A leucine on one helix of the target, the TonB C-terminal domain-containing protein from Marinobacter lutaoensis, lies at the heart of this site, where the fourth and fifth helices of a 91-residue minibinder converge.

Target sequence: MSYHDQLALRIAEVMARQPLPGVRQLKEVRRIRLELYLMANGTLTRARVMTSSGIESMDSAAYRAALAASPYPEPPGGKKGKGGEERFEVDVEVTPRSATGVRG

Starting binder: MSARSKDYFRLKQRIGRVFNQEYFERLKKENNKEERRKLKKKIIEELEKIAARAKDENKEFIRNLIKQIKGSDDLQFVVDLKAAIVLFLEE

That leucine is the target's Leu67. All structures and binding effects here are computed, not measured. Each mutant carries two swaps in the binder and is compared with the parent, the best design so far.

## Mutant 1: positions 21 and 91

Glutamine 21 to serine with glutamate 91 to glutamine is predicted to benefit binding. Position 21 stays off the interface, while Gln91 packs against target Arg17, which the glutamate only grazed. Elsewhere, binder Asn64 gains hydrogen bonds to target Ser70, and binder Asp73 loses its salt bridge to target Arg46. Both swaps are kept.

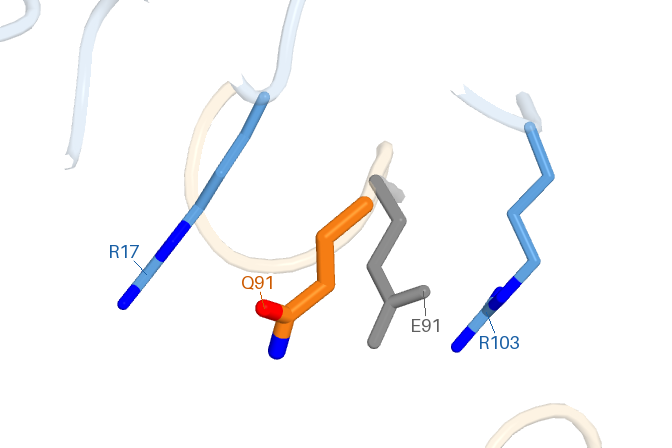
Glutamate 91 to glutamine near target Arg17 and Arg103, with the old side chain gray, the new one orange and target residues blue. Dashes in these pictures mark polar contacts in a single prediction; the text goes by what most predictions agree on, which may be fewer bonds.

## Mutant 2: positions 50 and 64

With isoleucine 50 to leucine and asparagine 64 to serine, the binder's hold is expected to loosen. Position 50 makes no lasting contact. Serine keeps the hydrogen bond to target Ser70's backbone but, probably for lack of reach, loses its other contacts with Ser70 and Pro71. The parent stays.

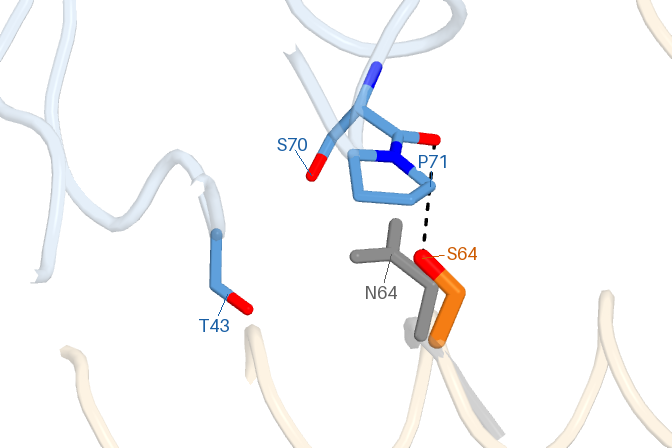
Asparagine 64 to serine near target Thr43, Ser70 and Pro71.

## Mutant 3: positions 64 and 72

If asparagine 64 to serine and serine 72 to asparagine go ahead, the parent remains by far the better predicted binder. No reliable complex emerges. Binder Ser72 normally hydrogen-bonds to the backbone of target Thr45, where a larger side chain may fit poorly.

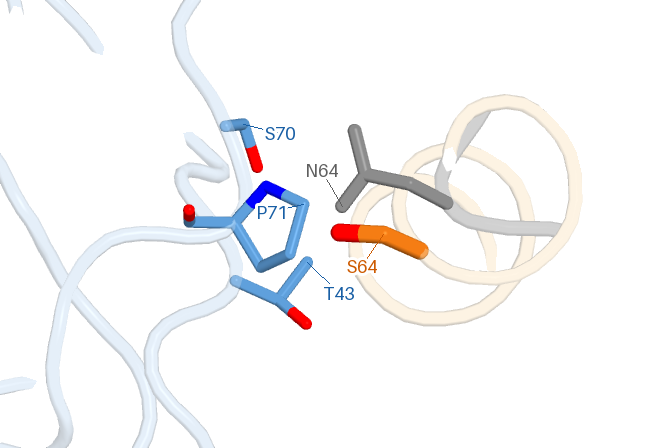
Asparagine 64 to serine, overlaid on the parent's pose, near target Thr43, Ser70 and Pro71.

## Mutant 4: positions 5 and 64

Serine 5 to threonine with asparagine 64 to glutamate is classed as enhancing predicted affinity. Position 5 lies outside the interface. The longer glutamate hydrogen-bonds to target Thr43 as well as Ser70 and packs against both and Pro71, plausibly because a carboxylate suits two neighboring hydroxyls. This becomes the parent.

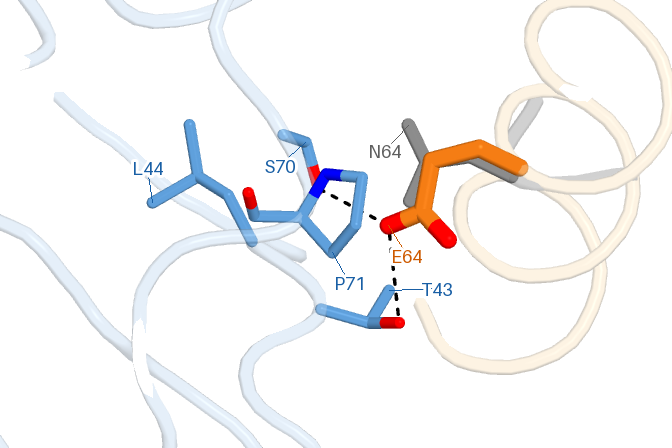
Asparagine 64 to glutamate near target Thr43, Leu44, Ser70 and Pro71.

## Mutant 5: positions 64 and 71

The complex carrying glutamate 64 to asparagine and glycine 71 to valine is modelled as much weaker than the parent's. Valine packs on target Thr45, but asparagine gives up Thr43. Binder Gln68 also loses contact with target Thr43, Leu67 and Ser70. Neither swap is kept.

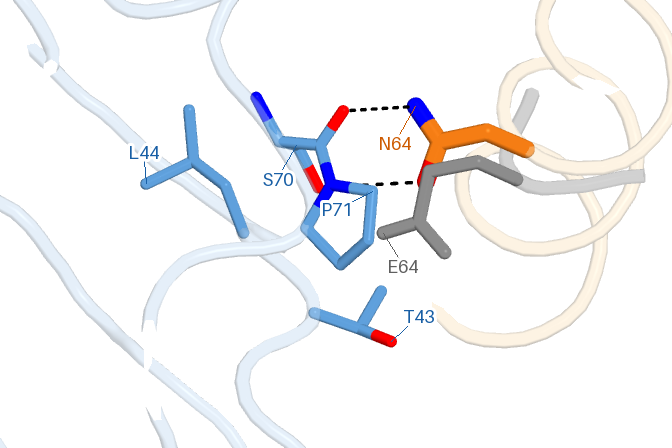
Glutamate 64 to asparagine near target Thr43, Leu44, Ser70 and Pro71.

## Mutant 6: positions 64 and 81

The form with glutamate 64 to phenylalanine and leucine 81 to tryptophan is predicted to grip far less tightly. Its placement is uncertain. Phenylalanine cannot replace glutamate's hydrogen bonds, and tryptophan may crowd target Leu67, against which binder Leu81 rests.

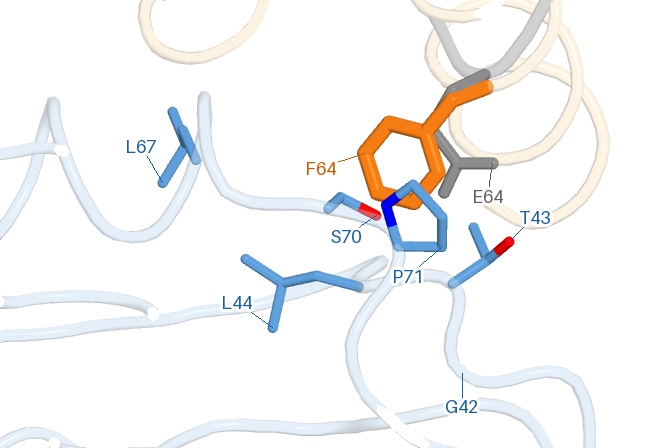
Glutamate 64 to phenylalanine, overlaid on the parent's pose, near target Thr43, Ser70 and Pro71.

## Mutant 7: positions 61 and 71

For predicted binding, phenylalanine 61 to tyrosine with glycine 71 to histidine is beneficial. Tyr61 has no persistent partner, but histidine supplies a ring that packs on target Met39, which glycine only brushed. Binder Leu87 gains packing with target Val14 and Ala68, and its backbone hydrogen-bonds to Arg17, although binder Gln68 leaves target Thr43. Both swaps carry forward.

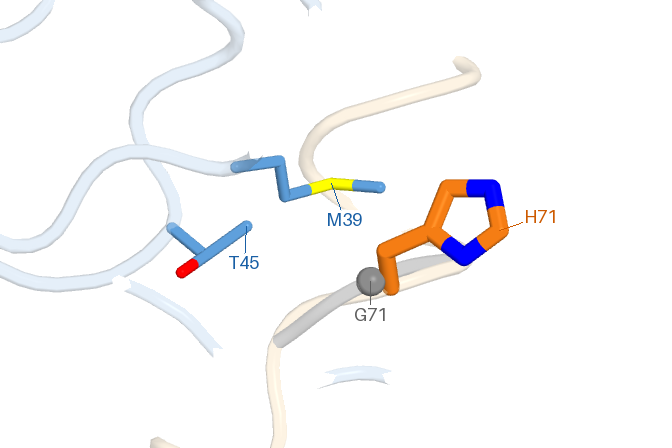
Glycine 71 to histidine near target Met39 and Thr45.

## Mutant 8: positions 39 and 64

Given leucine 39 to phenylalanine and glutamate 64 to serine, the modelled hold loosens sharply. No dependable pose is found. Binder Leu39 has no regular target contact, so shortening position 64 is the likelier cause, though a disturbed fold is possible.

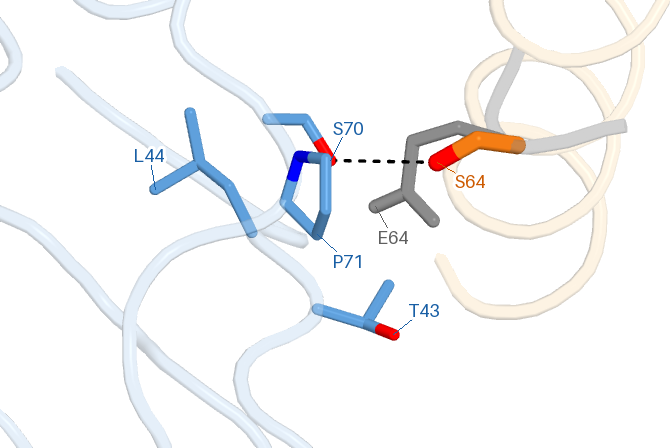
Glutamate 64 to serine near target Thr43, Leu44, Ser70 and Pro71.

## Mutant 9: positions 64 and 68

Make the swaps glutamate 64 to serine and glutamine 68 to valine, and the parent wins the prediction by a wide margin. The binder cannot be placed reliably. Its Gln68 normally hydrogen-bonds to the backbone of target Leu44 and Leu67, which a valine side chain cannot do.

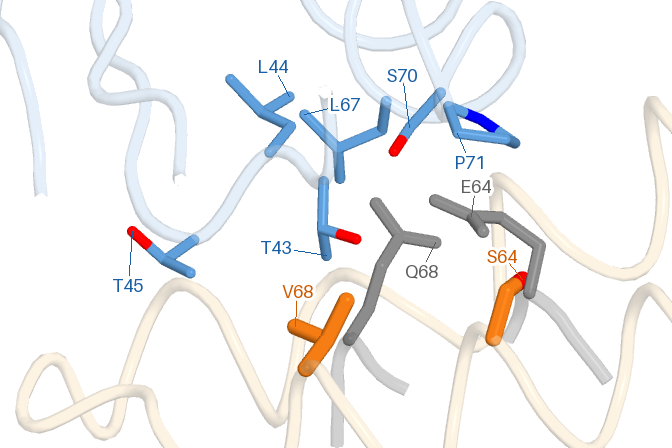
Glutamate 64 to serine and glutamine 68 to valine near target Thr43, Leu44, Leu67 and Ser70.

## Mutant 10: positions 64 and 72

Glutamate 64 to serine with serine 72 to asparagine counts as strongly lowering predicted affinity. The pose is again unresolved. Both swaps alter hydrogen-bonding partners of the target's Thr43-to-Thr45 stretch, and their effects cannot be separated.

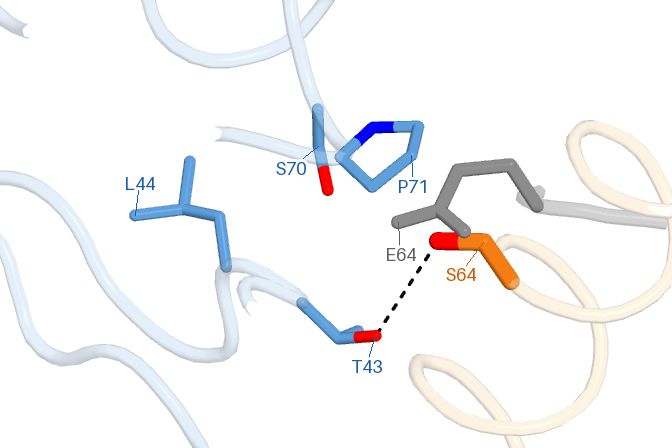
Glutamate 64 to serine near target Thr43, Leu44, Ser70 and Pro71.

## Mutant 11: positions 32 and 72

With asparagine 32 to aspartate and serine 72 to asparagine, the complex is computed to be far weaker. It has no trustworthy pose, even with binder Glu64 intact. Since position 32 is off the interface, this suggests that target Thr45 prefers the small serine opposite it.

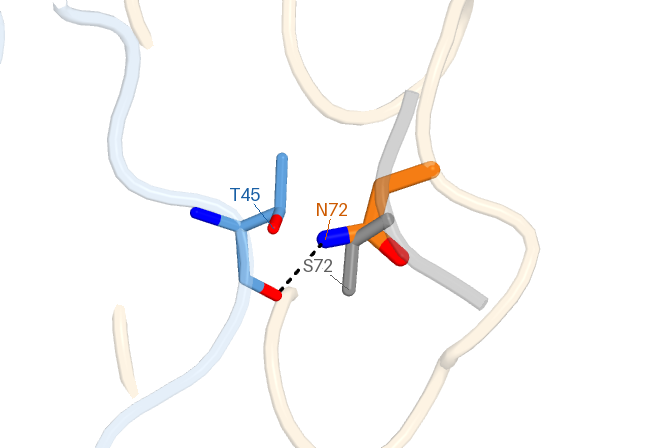
Serine 72 to asparagine near target Thr45.

## Mutant 12: positions 68 and 71

The binder bearing glutamine 68 to valine and histidine 71 to threonine should, by prediction, grip much less tightly. Valine loses the bonds to the target backbone, threonine loses target Met39, and binder Ser72 lets go of target Thr45. New contacts elsewhere, including binder Tyr61 with target Arg17, apparently do not compensate.

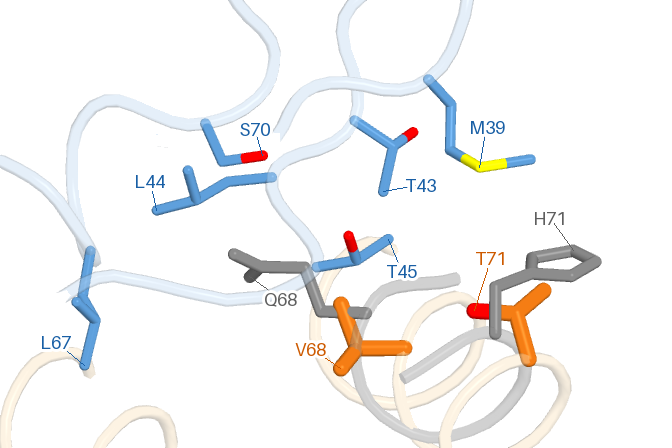
Glutamine 68 to valine and histidine 71 to threonine near target Met39, Thr43, Leu44 and Leu67.

## Mutant 13: positions 8 and 60

Tyrosine 8 to leucine with glutamate 60 to lysine is roughly neutral for predicted binding. Neither position engages the target before or after, which probably explains why even a charge reversal is tolerated. The parent is retained.

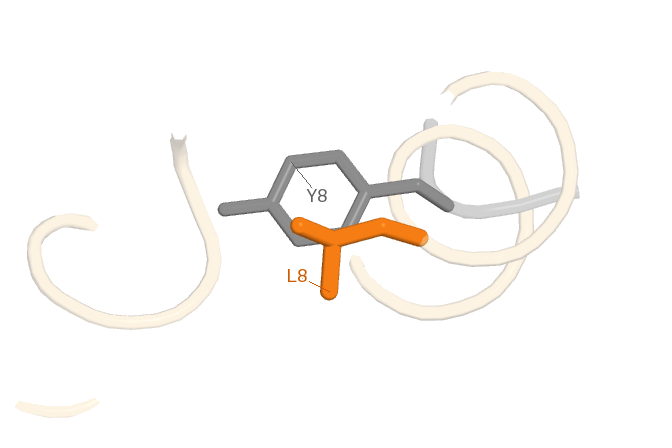
Tyrosine 8 to leucine, with no target residue close enough to draw.

## Mutant 14: positions 64 and 81

Once glutamate 64 to serine and leucine 81 to alanine are present, the expected hold slackens greatly. No convincing complex forms. Besides shortening the polar side chain, this may leave a gap beside target Leu67.

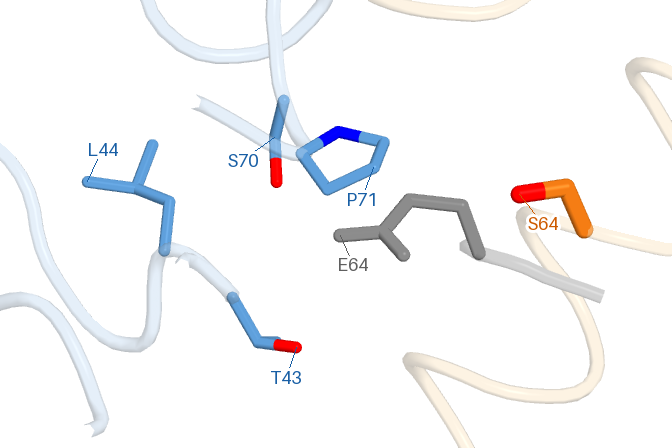
Glutamate 64 to serine near target Thr43, Leu44, Ser70 and Pro71.

## Mutant 15: positions 64 and 81

If glutamate 64 to aspartate and leucine 81 to tyrosine are introduced, the parent is predicted to bind far better. The arrangement is uncertain. Aspartate preserves charge but may not span target Thr43 and Ser70, while tyrosine may be too bulky beside target Leu67.

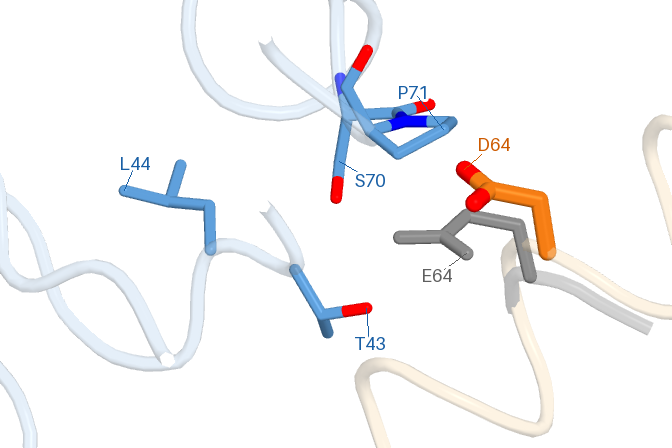
Glutamate 64 to aspartate, overlaid on the parent's pose, near target Thr43, Leu44, Ser70 and Pro71.

## Mutant 16: positions 68 and 81

Glutamine 68 to glutamate with leucine 81 to phenylalanine is rated as greatly reducing modelled affinity. No pose is credible. Glutamate matches glutamine's length but cannot donate hydrogen bonds to backbone carbonyls; the larger ring at 81 may also contribute.

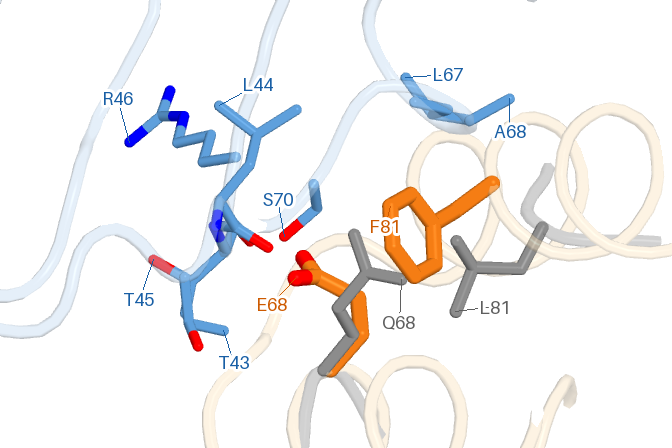
Glutamine 68 to glutamate and leucine 81 to phenylalanine, overlaid on the parent's pose, near target Leu44, Thr45 and Leu67.

## Mutant 17: positions 87 and 88

The complex with leucine 87 to phenylalanine and phenylalanine 88 to tyrosine is predicted to be much looser. The binder shifts, and Tyr88 takes over target Val14 and Ala65 from position 87, adding a hydrogen bond to target Ala61's backbone. Binder Glu64 loses target Thr43 and Pro71, so gains at one end seem to cost the other.

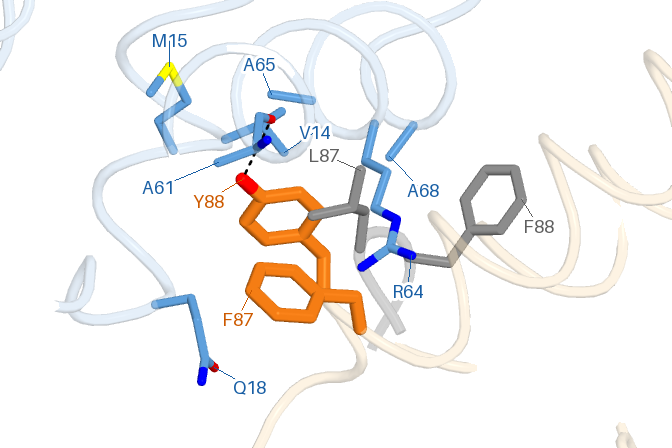
Leucine 87 to phenylalanine and phenylalanine 88 to tyrosine, with the parent overlaid on the new pose, near target Val14, Gln18, Ala61 and Arg64.

## Mutant 18: positions 88 and 90

The version with phenylalanine 88 to methionine and glutamate 90 to tryptophan has a far weaker computed grip. Methionine adds packing on target Val14 and Arg17, while tryptophan merely skims Pro19. Despite a new salt bridge from binder Glu57 to target Arg17, the losses probably dominate: binder Glu64 cedes target Thr43 to binder Lys67, and Gln68 loses its bond to target Leu67.

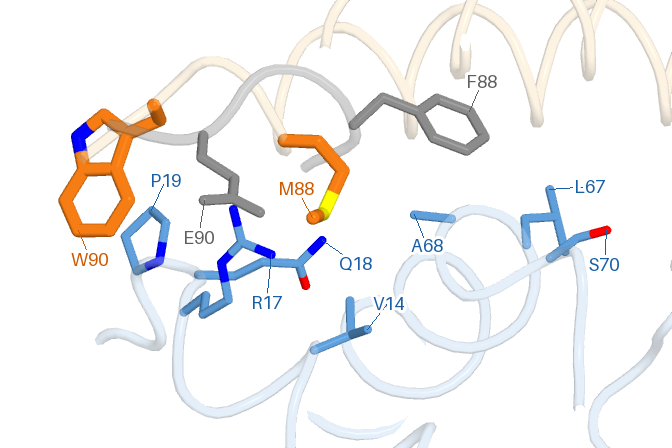
Phenylalanine 88 to methionine and glutamate 90 to tryptophan near target Val14, Arg17, Pro19 and Ala68.

## Mutant 19: positions 71 and 74

Histidine 71 to phenylalanine with aspartate 74 to glutamate is highly detrimental to predicted binding. No clear pose results. The parent's His71 packs on target Met39 and its Asp74 forms a salt bridge with target Arg46. The swaps preserve a ring and a charge, so these contacts do not readily explain the drop.

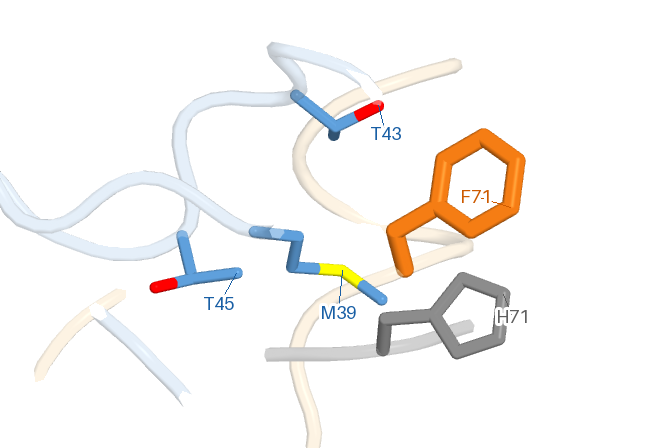
Histidine 71 to phenylalanine near target Met39, Thr43 and Thr45.

## What the target wants

The best design is mutant 7, which includes the swaps of mutants 1 and 4. It has a confidently modelled interface and is predicted to bind far better than the starting binder.

Final binder: MSARTKDYFRLKQRIGRVFNSEYFERLKKENNKEERRKLKKKIIEELEKIAARAKDENKEYIRELIKQIKHSDDLQFVVDLKAAIVLFLEQ

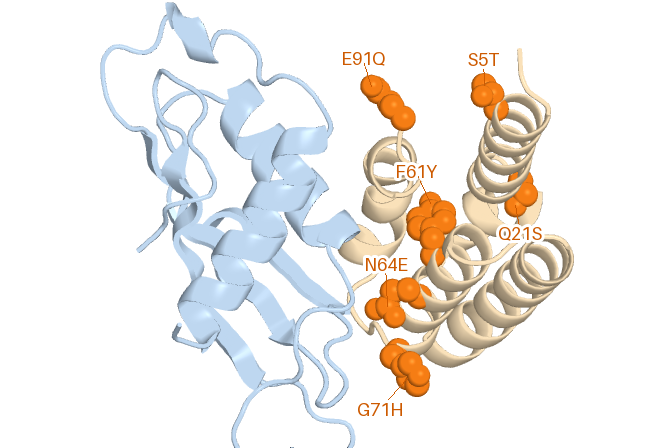
The final complex, with the target pale blue, the binder pale orange and side chains that differ from the start as orange spheres.

The predictions favor precisely sized polar side chains on and just after the binder's fourth helix: glutamate at 64 to span target Thr43 and Ser70, glutamine at 68 for the backbone of target Leu44 and Leu67, and serine at 72 for target Thr45. Histidine at 71 covers target Met39, and aspartate at 74 pairs with target Arg46.

On the fifth helix, they favor keeping Phe77 and Leu81 against target Leu67, and Leu87 and Phe88 around target Ala68. Binder Phe77 was never varied, nor were Asp80, which hydrogen-bonds to target Tyr63, and the closely packed Ala83 and Ala84.

The modelling argues against shortening position 64, removing the amide at 68, enlarging 72, resizing 81, or adding contacts near the binder's C terminus at the expense of the polar cluster. Because every swap came paired with another, these preferences remain inferences.